# Shaping a nanobody against a (2Fe-2S)-binding protein

This site on a (2Fe-2S)-binding protein from Chitinophagia posed a problem of mixed chemistry. Its loops and strands presented proline, aliphatic and aromatic side chains close to acidic groups and a histidine. A binder had to cover the nonpolar surface without stranding polar groups away from water or a partner.

Target sequence: MTGIPMQWIKVAENSDALLFNAEQIAVVTVAGQSYCIGRYKEQLFGFAYRCPHAAVPLSDGYIDTHGNVVCPLHFYKFSIVSGRNVSGEGYFLKTWPVECRPDGIYLGLLFTPGPGEDPACG

Starting nanobody (VHH): QVQLVEYGGGSVQAGGYLRLSCVASGSLFSRLSMGWYRQAPGKERELVASITTRVYTDYADSVKGRFTISRDNAKNTVYLQMNSLKPEDTAVYYCAALLISPSGEEYWGQGTQVTVSS

This is the structural model for those sequences.
Amino acid sequence: MTGIPMQWIKVAENSDALLFNAEQIAVVTVAGQSYCIGRYKEQLFGFAYRCPHAAVPLSDGYIDTHGNVVCPLHFYKFSIVSGRNVSGEGYFLKTWPVECRPDGIYLGLLFTPGPGEDPACG
Amino acid sequence: QVQLVEYGGGSVQAGGYLRLSCVASGSLFSRLSMGWYRQAPGKERELVASITTRVYTDYADSVKGRFTISRDNAKNTVYLQMNSLKPEDTAVYYCAALLISPSGEEYWGQGTQVTVSS
């Protein structure tokens, strides 16, 4: 069992408030960190903003018909569900769950303690 | 479909420069991630430089500081400025493109020869 609870952060009021580009990828910022939210088959998926190989923004890539995000620089493919490097280059893409709630769109993060020395006080 | 045509290859002495151009047909250029690859005889084709639709770039270590990739969306053209050329830069240079769409089509030019003499 993990020792770090999932923290759900509201990132938009609704799906229309997410600024999806033509490839159905939106970028959100939580605590100074950027994340991608991809729309695929009417579901939302959270994944890392930067390609784990060359750090180019994955928002500049696309999601293929099999649910893999494809990096636009070197074309490495990662499952938006599991983060597995499906093209086989040995990298791993971090992913996070997305929940569509009545009051907004939430990104589930495994949140580490913020600045300061007392993580229990937030 | 996209067709890619390379221009600007030729012969030059070491220390010289060349600029390659690659012109893409059709209306899709703004959705193409572009790159230059090269292949010397008996060697594997290698990435030289790439540029995304948002102008993020990457270069092979062997060309960093000497080569610059750029794009001009108004002319449907990607460029490779090659300075301080060395004999080891001798190769056929290919323009390549990836369509940023769920189908992910790749396109390749026929190549242009660059020869650098010592």

Residues are numbered sequentially along each chain, not by an antibody convention. All structures, and all judgments of whether binding rose, fell or held steady, were computed rather than measured.

In the starting model, the binder's Arg31 and Arg54 formed salt bridges with the target's Glu23 and Asp60, and its Ser33 hydrogen-bonded to the backbone of target Pro72. The starting design served as the current lead until a candidate surpassed it.

## 1. Asp58 to Tyr

Within the binder, changing Asp58 to Tyr decreased the predicted affinity. In CDR2, Asp58 had rested against the target's Leu73 and His74 and hydrogen-bonded to the histidine. The candidate could not be placed reliably, but losing that compact polar partner was a plausible cause.

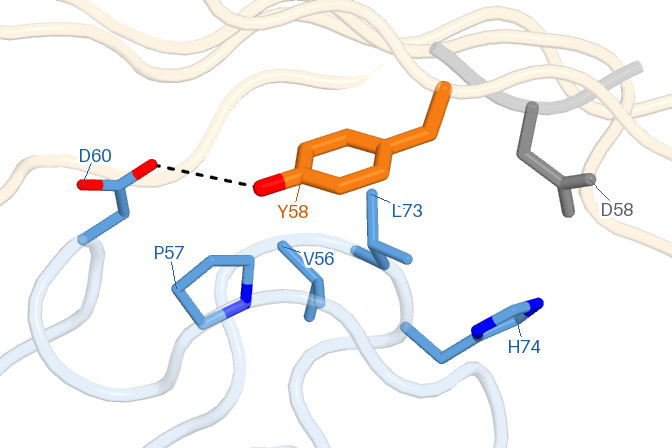
Asp58 to Tyr near target Leu73 and His74, with the old side chain gray, the new one orange and target residues blue. Each close-up shows one of several predicted models, with close polar atoms joined by dashes; the text follows the consensus of the predictions, so the two can differ.

## 2. Ser101 to Gly

The binder bearing Ser101 to Gly underperformed the current lead in the prediction. This CDR3 serine had only grazed the target's Glu23 and Tyr62. Glycine may have loosened the loop, although the modelled complex was too uncertain to tell.

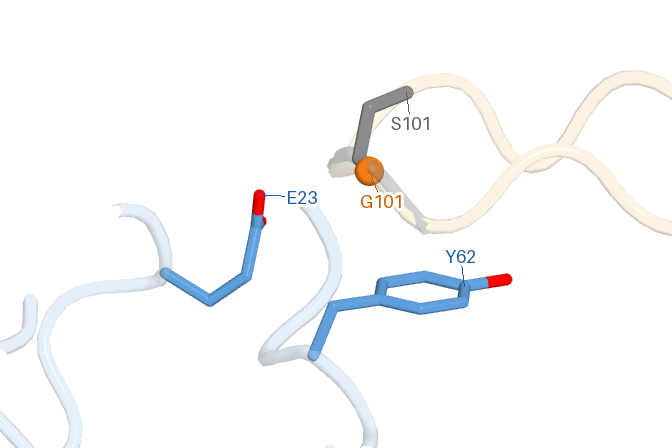
Ser101 to Gly beside target Glu23 and Tyr62.

## 3. Leu99 to Asn

According to the prediction, Leu99 to Asn made the binder worse at holding the target. Leu99, in CDR3, had merely brushed target Tyr62, and no dependable binding mode emerged for the polar replacement. So marginal a contact did not explain the loss.

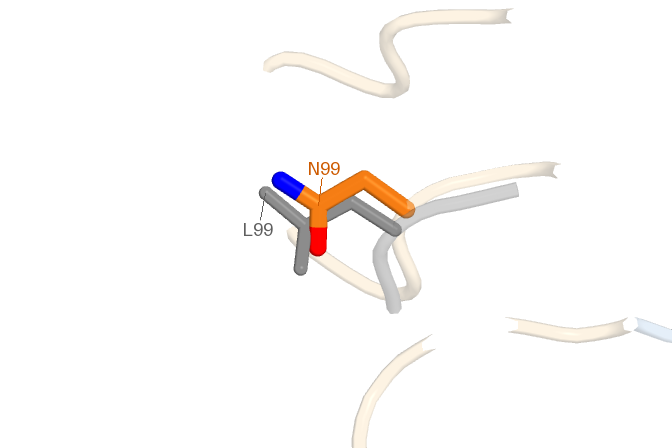
Leu99 to Asn, with no target residue close enough to draw.

## 4. Gly104 to Phe

With Gly104 changed to Phe, binding was expected to be much poorer. The CDR3 glycine had lain at the fringe of target Tyr62. The candidate's placement was unresolved, but a ring may have crowded this spot or restricted the loop's backbone.

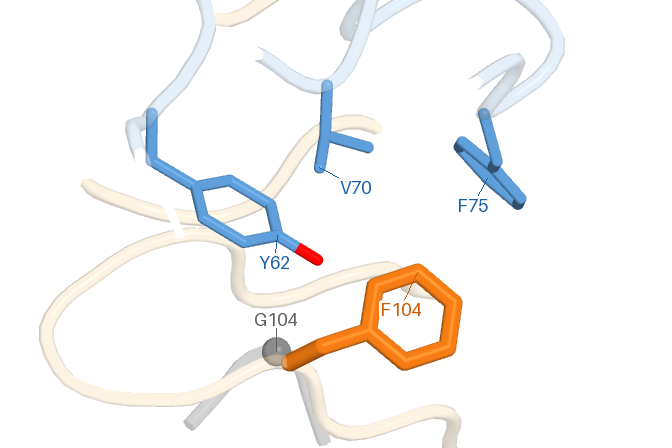
Gly104 to Phe, laid onto the earlier design's pose, near target Tyr62, Val70 and Phe75.

## 5. Ser50 to Ile and Tyr56 to Leu

Together, Ser50 to Ile and Tyr56 to Leu sharply decreased the predicted affinity. In CDR2, Ser50 had skimmed target Leu73, while Tyr56 had covered target Val56 and Pro57. Both replacements were hydrophobic, yet no credible complex resulted, and neither could be blamed individually.

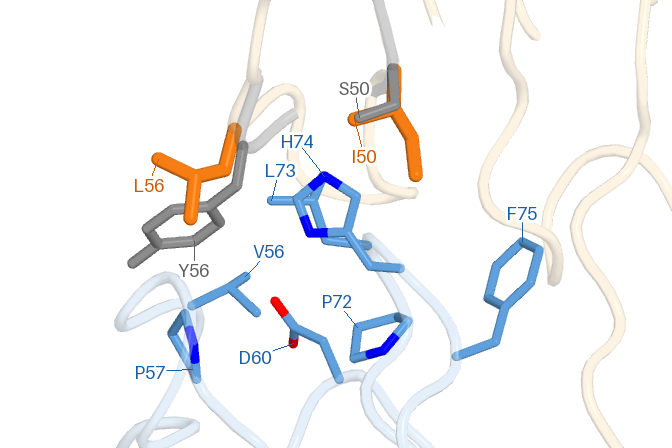
Ser50 to Ile and Tyr56 to Leu, laid onto the earlier design's pose, near target Val56, Pro57 and Leu73.

## 6. Ser50 to Ile and Thr52 to Ile

The binder bearing Ser50 to Ile and Thr52 to Ile fell far below the current lead in predicted binding. Thr52, also in CDR2, had nestled against the target's Pro72 and Leu73. The new arrangement was uncertain; the two bulkier side chains may have overfilled the space around Leu73.

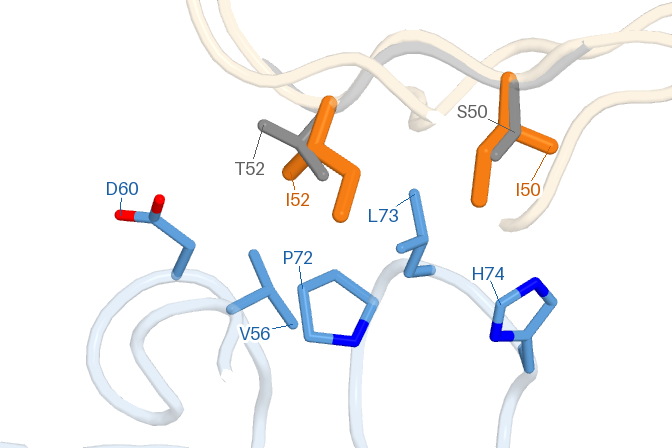
Ser50 to Ile and Thr52 to Ile, laid onto the earlier design's pose, near target Pro72, Leu73 and His74.

## 7. Tyr56 to Leu and Ser101 to Asp

By the prediction, Tyr56 to Leu with Ser101 to Asp made the binder much worse at holding the target. The pair removed the ring from target Val56 and Pro57 and introduced a negative charge where the serine had approached target Glu23. Either could have hurt, and the unreliable model did not separate them.

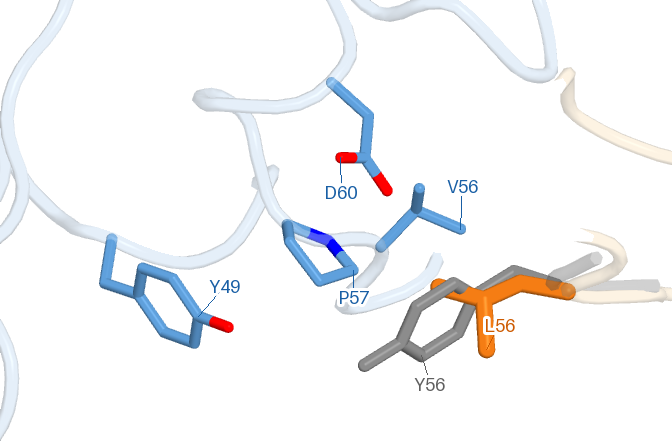
Tyr56 to Leu near target Tyr49, Val56, Pro57 and Asp60.

## 8. Ser101 to Arg and Gly104 to Tyr

With Ser101 changed to Arg and Gly104 to Tyr, binding was likely to be far poorer. Arginine might in principle have paired with target Glu23, but no trustworthy complex supported that. Both substitutions added bulk where small residues had lightly met target Tyr62, so crowding was possible.

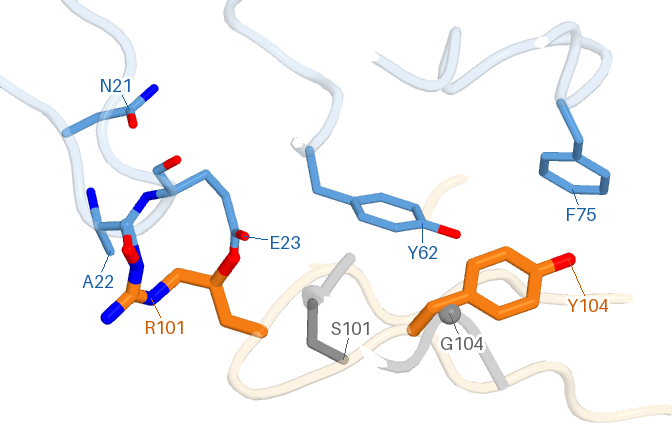
Ser101 to Arg and Gly104 to Tyr near target Glu23, Tyr62 and Phe75.

## 9. Tyr56 to Trp and Leu99 to Ile

The combination of Tyr56 to Trp and Leu99 to Ile left the predicted affinity about unchanged. Tryptophan covered target Val56 and Pro57 as tyrosine had, and isoleucine kept the faint contact with target Tyr62. Preserving aromatic and aliphatic character appeared tolerable, but the current lead stayed.

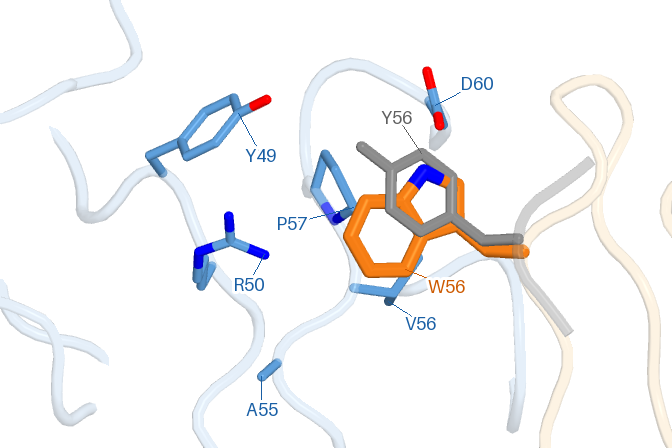
Tyr56 to Trp near target Val56 and Pro57.

## 10. Leu98 to Tyr

The binder bearing Leu98 to Tyr outperformed the current lead in the prediction. In CDR3, the leucine had contacted both Tyr62 and Phe75 of the target, whereas the tyrosine retained only Phe75. It may have fitted that ring better, though the contacts alone did not explain the gain. This candidate became the current lead.

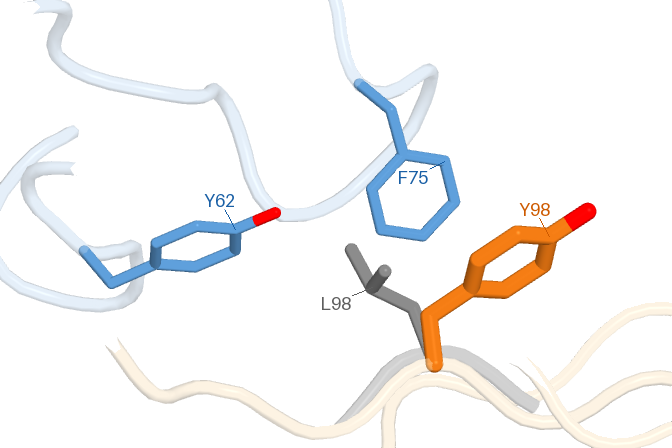
Leu98 to Tyr beside target Tyr62 and Phe75.

## 11. Thr52 to Ser

According to the prediction, Thr52 to Ser made the binder much worse at holding the target, and its position became uncertain. Serine kept the hydroxyl but lacked threonine's methyl group, which may have been important for the fit against target Pro72 and Leu73.

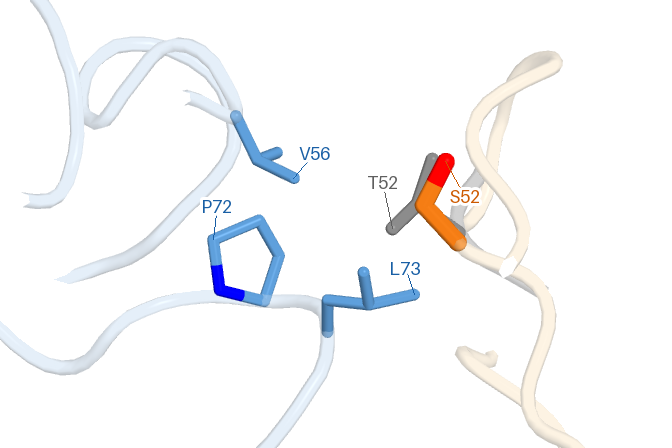
Thr52 to Ser near target Val56, Pro72 and Leu73.

## 12. Ser50 to Pro

With Ser50 changed to Pro, binding was expected to be much better. The serine had only skirted the target's Leu73 and His74; proline settled against Leu73, while the binder's Asp58 lost its contact with that leucine. A compact nonpolar ring probably suited this spot, and may also have stiffened the backbone. The current lead now carried Pro50 and Tyr98.

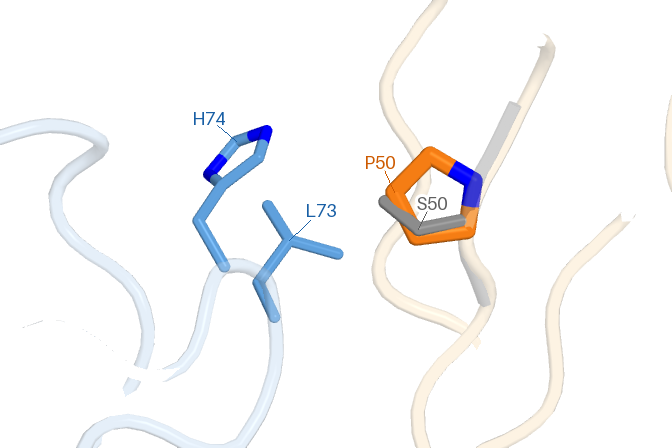
Ser50 to Pro beside target Leu73 and His74.

## 13. Tyr56 to Met and Gly104 to Val

Making both Tyr56 to Met and Gly104 to Val greatly decreased the predicted affinity. The candidate gave up the ring over target Val56 and Pro57 and added a branched side chain near target Tyr62. It had no well-defined binding mode, and the two effects could not be disentangled.

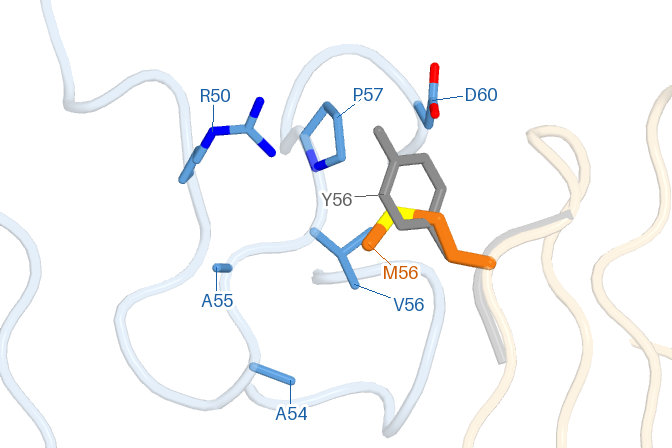
Tyr56 to Met, laid onto the earlier design's pose, near target Val56, Pro57 and Asp60.

## 14. Ser101 to Leu

The binder bearing Ser101 to Leu was predicted to underperform the current lead by a wide margin. Its placement was doubtful, but a larger nonpolar group may have fitted badly at the partly charged edge formed by target Glu23 and Tyr62.

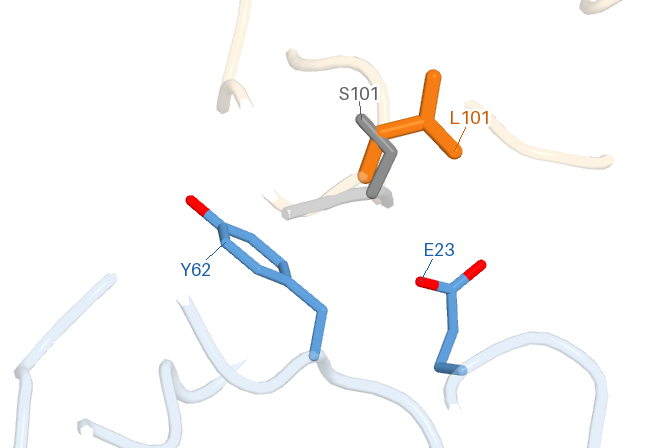
Ser101 to Leu beside target Glu23 and Tyr62.

## 15. Ser101 to Gly

Tried on the current lead, Ser101 to Gly again made the modelled binder worse at holding the target. This time the light contacts with target Glu23 and Tyr62 visibly persisted, so they did not explain the decline. Serine may have helped shape the loop in a way that neither glycine nor larger residues could.

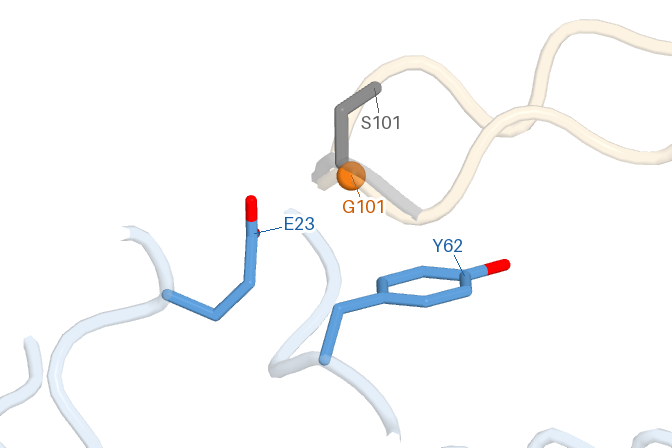
Ser101 to Gly near target Glu23 and Tyr62.

## 16. Tyr56 to Phe and Tyr98 to Asn

With Tyr56 changed to Phe and Tyr98 to Asn, binding was likely to be better. Phenylalanine still covered target Val56 and Pro57, and asparagine still lay against target Phe75. Evidently the pair could do without the hydroxyl at 56 and the ring at 98, but the unchanged contacts assigned credit to neither substitution. Both entered the current lead, alongside Pro50.

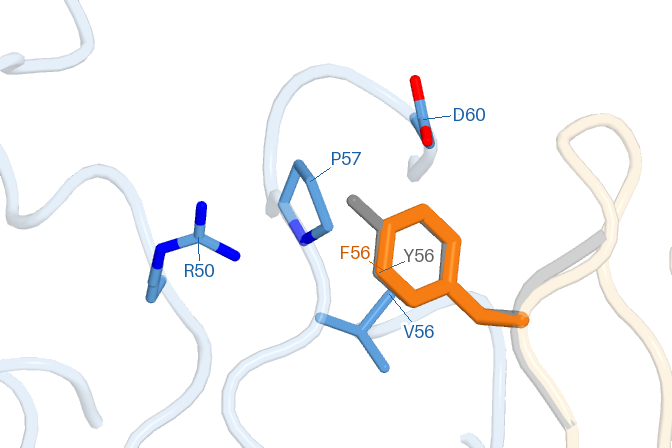
Tyr56 to Phe near target Val56, Pro57 and Asp60.

## 17. Ile100 to Val

Within the binder, Ile100 to Val decreased the predicted affinity. Valine kept this CDR3 position's contacts with target Glu23, Gly61 and Tyr62, and the binder's Ser33 gained contact with target Pro72. The shorter side chain probably filled the space less completely, and the current lead stayed.

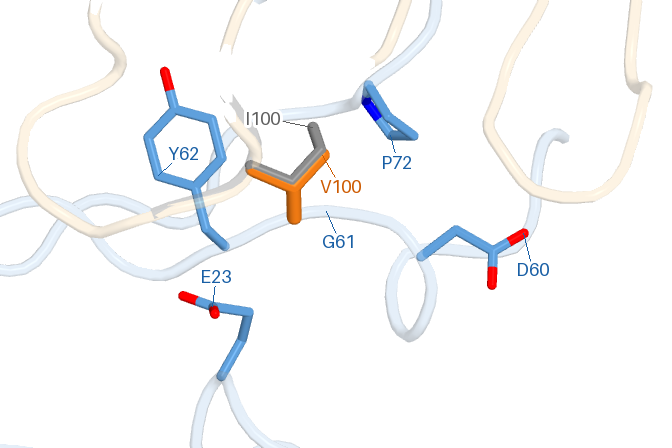
Ile100 to Val near target Glu23, Gly61, Tyr62 and Pro72.

## What the target asked of a binder

The best design was candidate 16, which differed from the start by Ser50 to Pro, Tyr56 to Phe and Leu98 to Asn. Its interface was modelled with confidence, and its predicted binding was far better than the starting design's.

Final sequence: QVQLVEYGGGSVQAGGYLRLSCVASGSLFSRLSMGWYRQAPGKERELVAPITTRVFTDYADSVKGRFTISRDNAKNTVYLQMNSLKPEDTAVYYCAANLISPSGEEYWGQGTQVTVSS

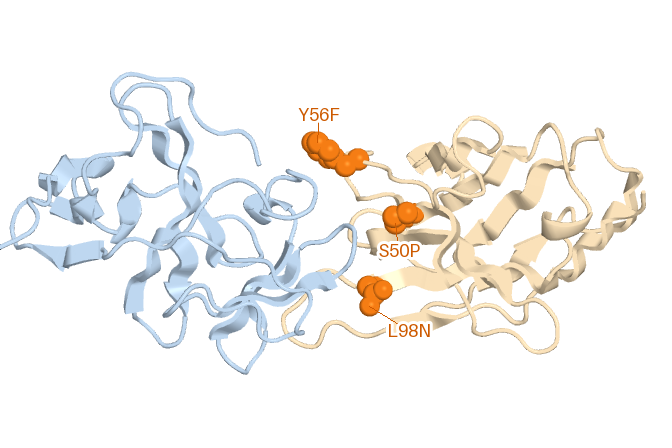
The final complex, with the target pale blue, the binder pale orange and side chains that differ from the start as orange spheres.

The predictions favored closely fitted side chains on the binder: Pro50 against target Leu73, Thr52 against Pro72 and Leu73, and Ile100 against Glu23, Gly61 and Tyr62. An aromatic ring at binder position 56 appeared to suit target Val56 and Pro57, although every substitution there came paired with another. Position 98 met target Phe75 with varied chemistry, including asparagine.

Among the binder's polar residues, the predictions favored keeping Asp58 for target His74. The salt bridges from Arg31 to Glu23 and Arg54 to Asp60, and the hydrogen bond from Ser33 to the Pro72 backbone, remained in the final model but were never tested by substitution.

The predictions argued against trimming the binder's Thr52 or Ile100, making Leu99 polar, replacing Ser101 or enlarging Gly104. Those last three positions made little contact with the target, yet they were not free to vary.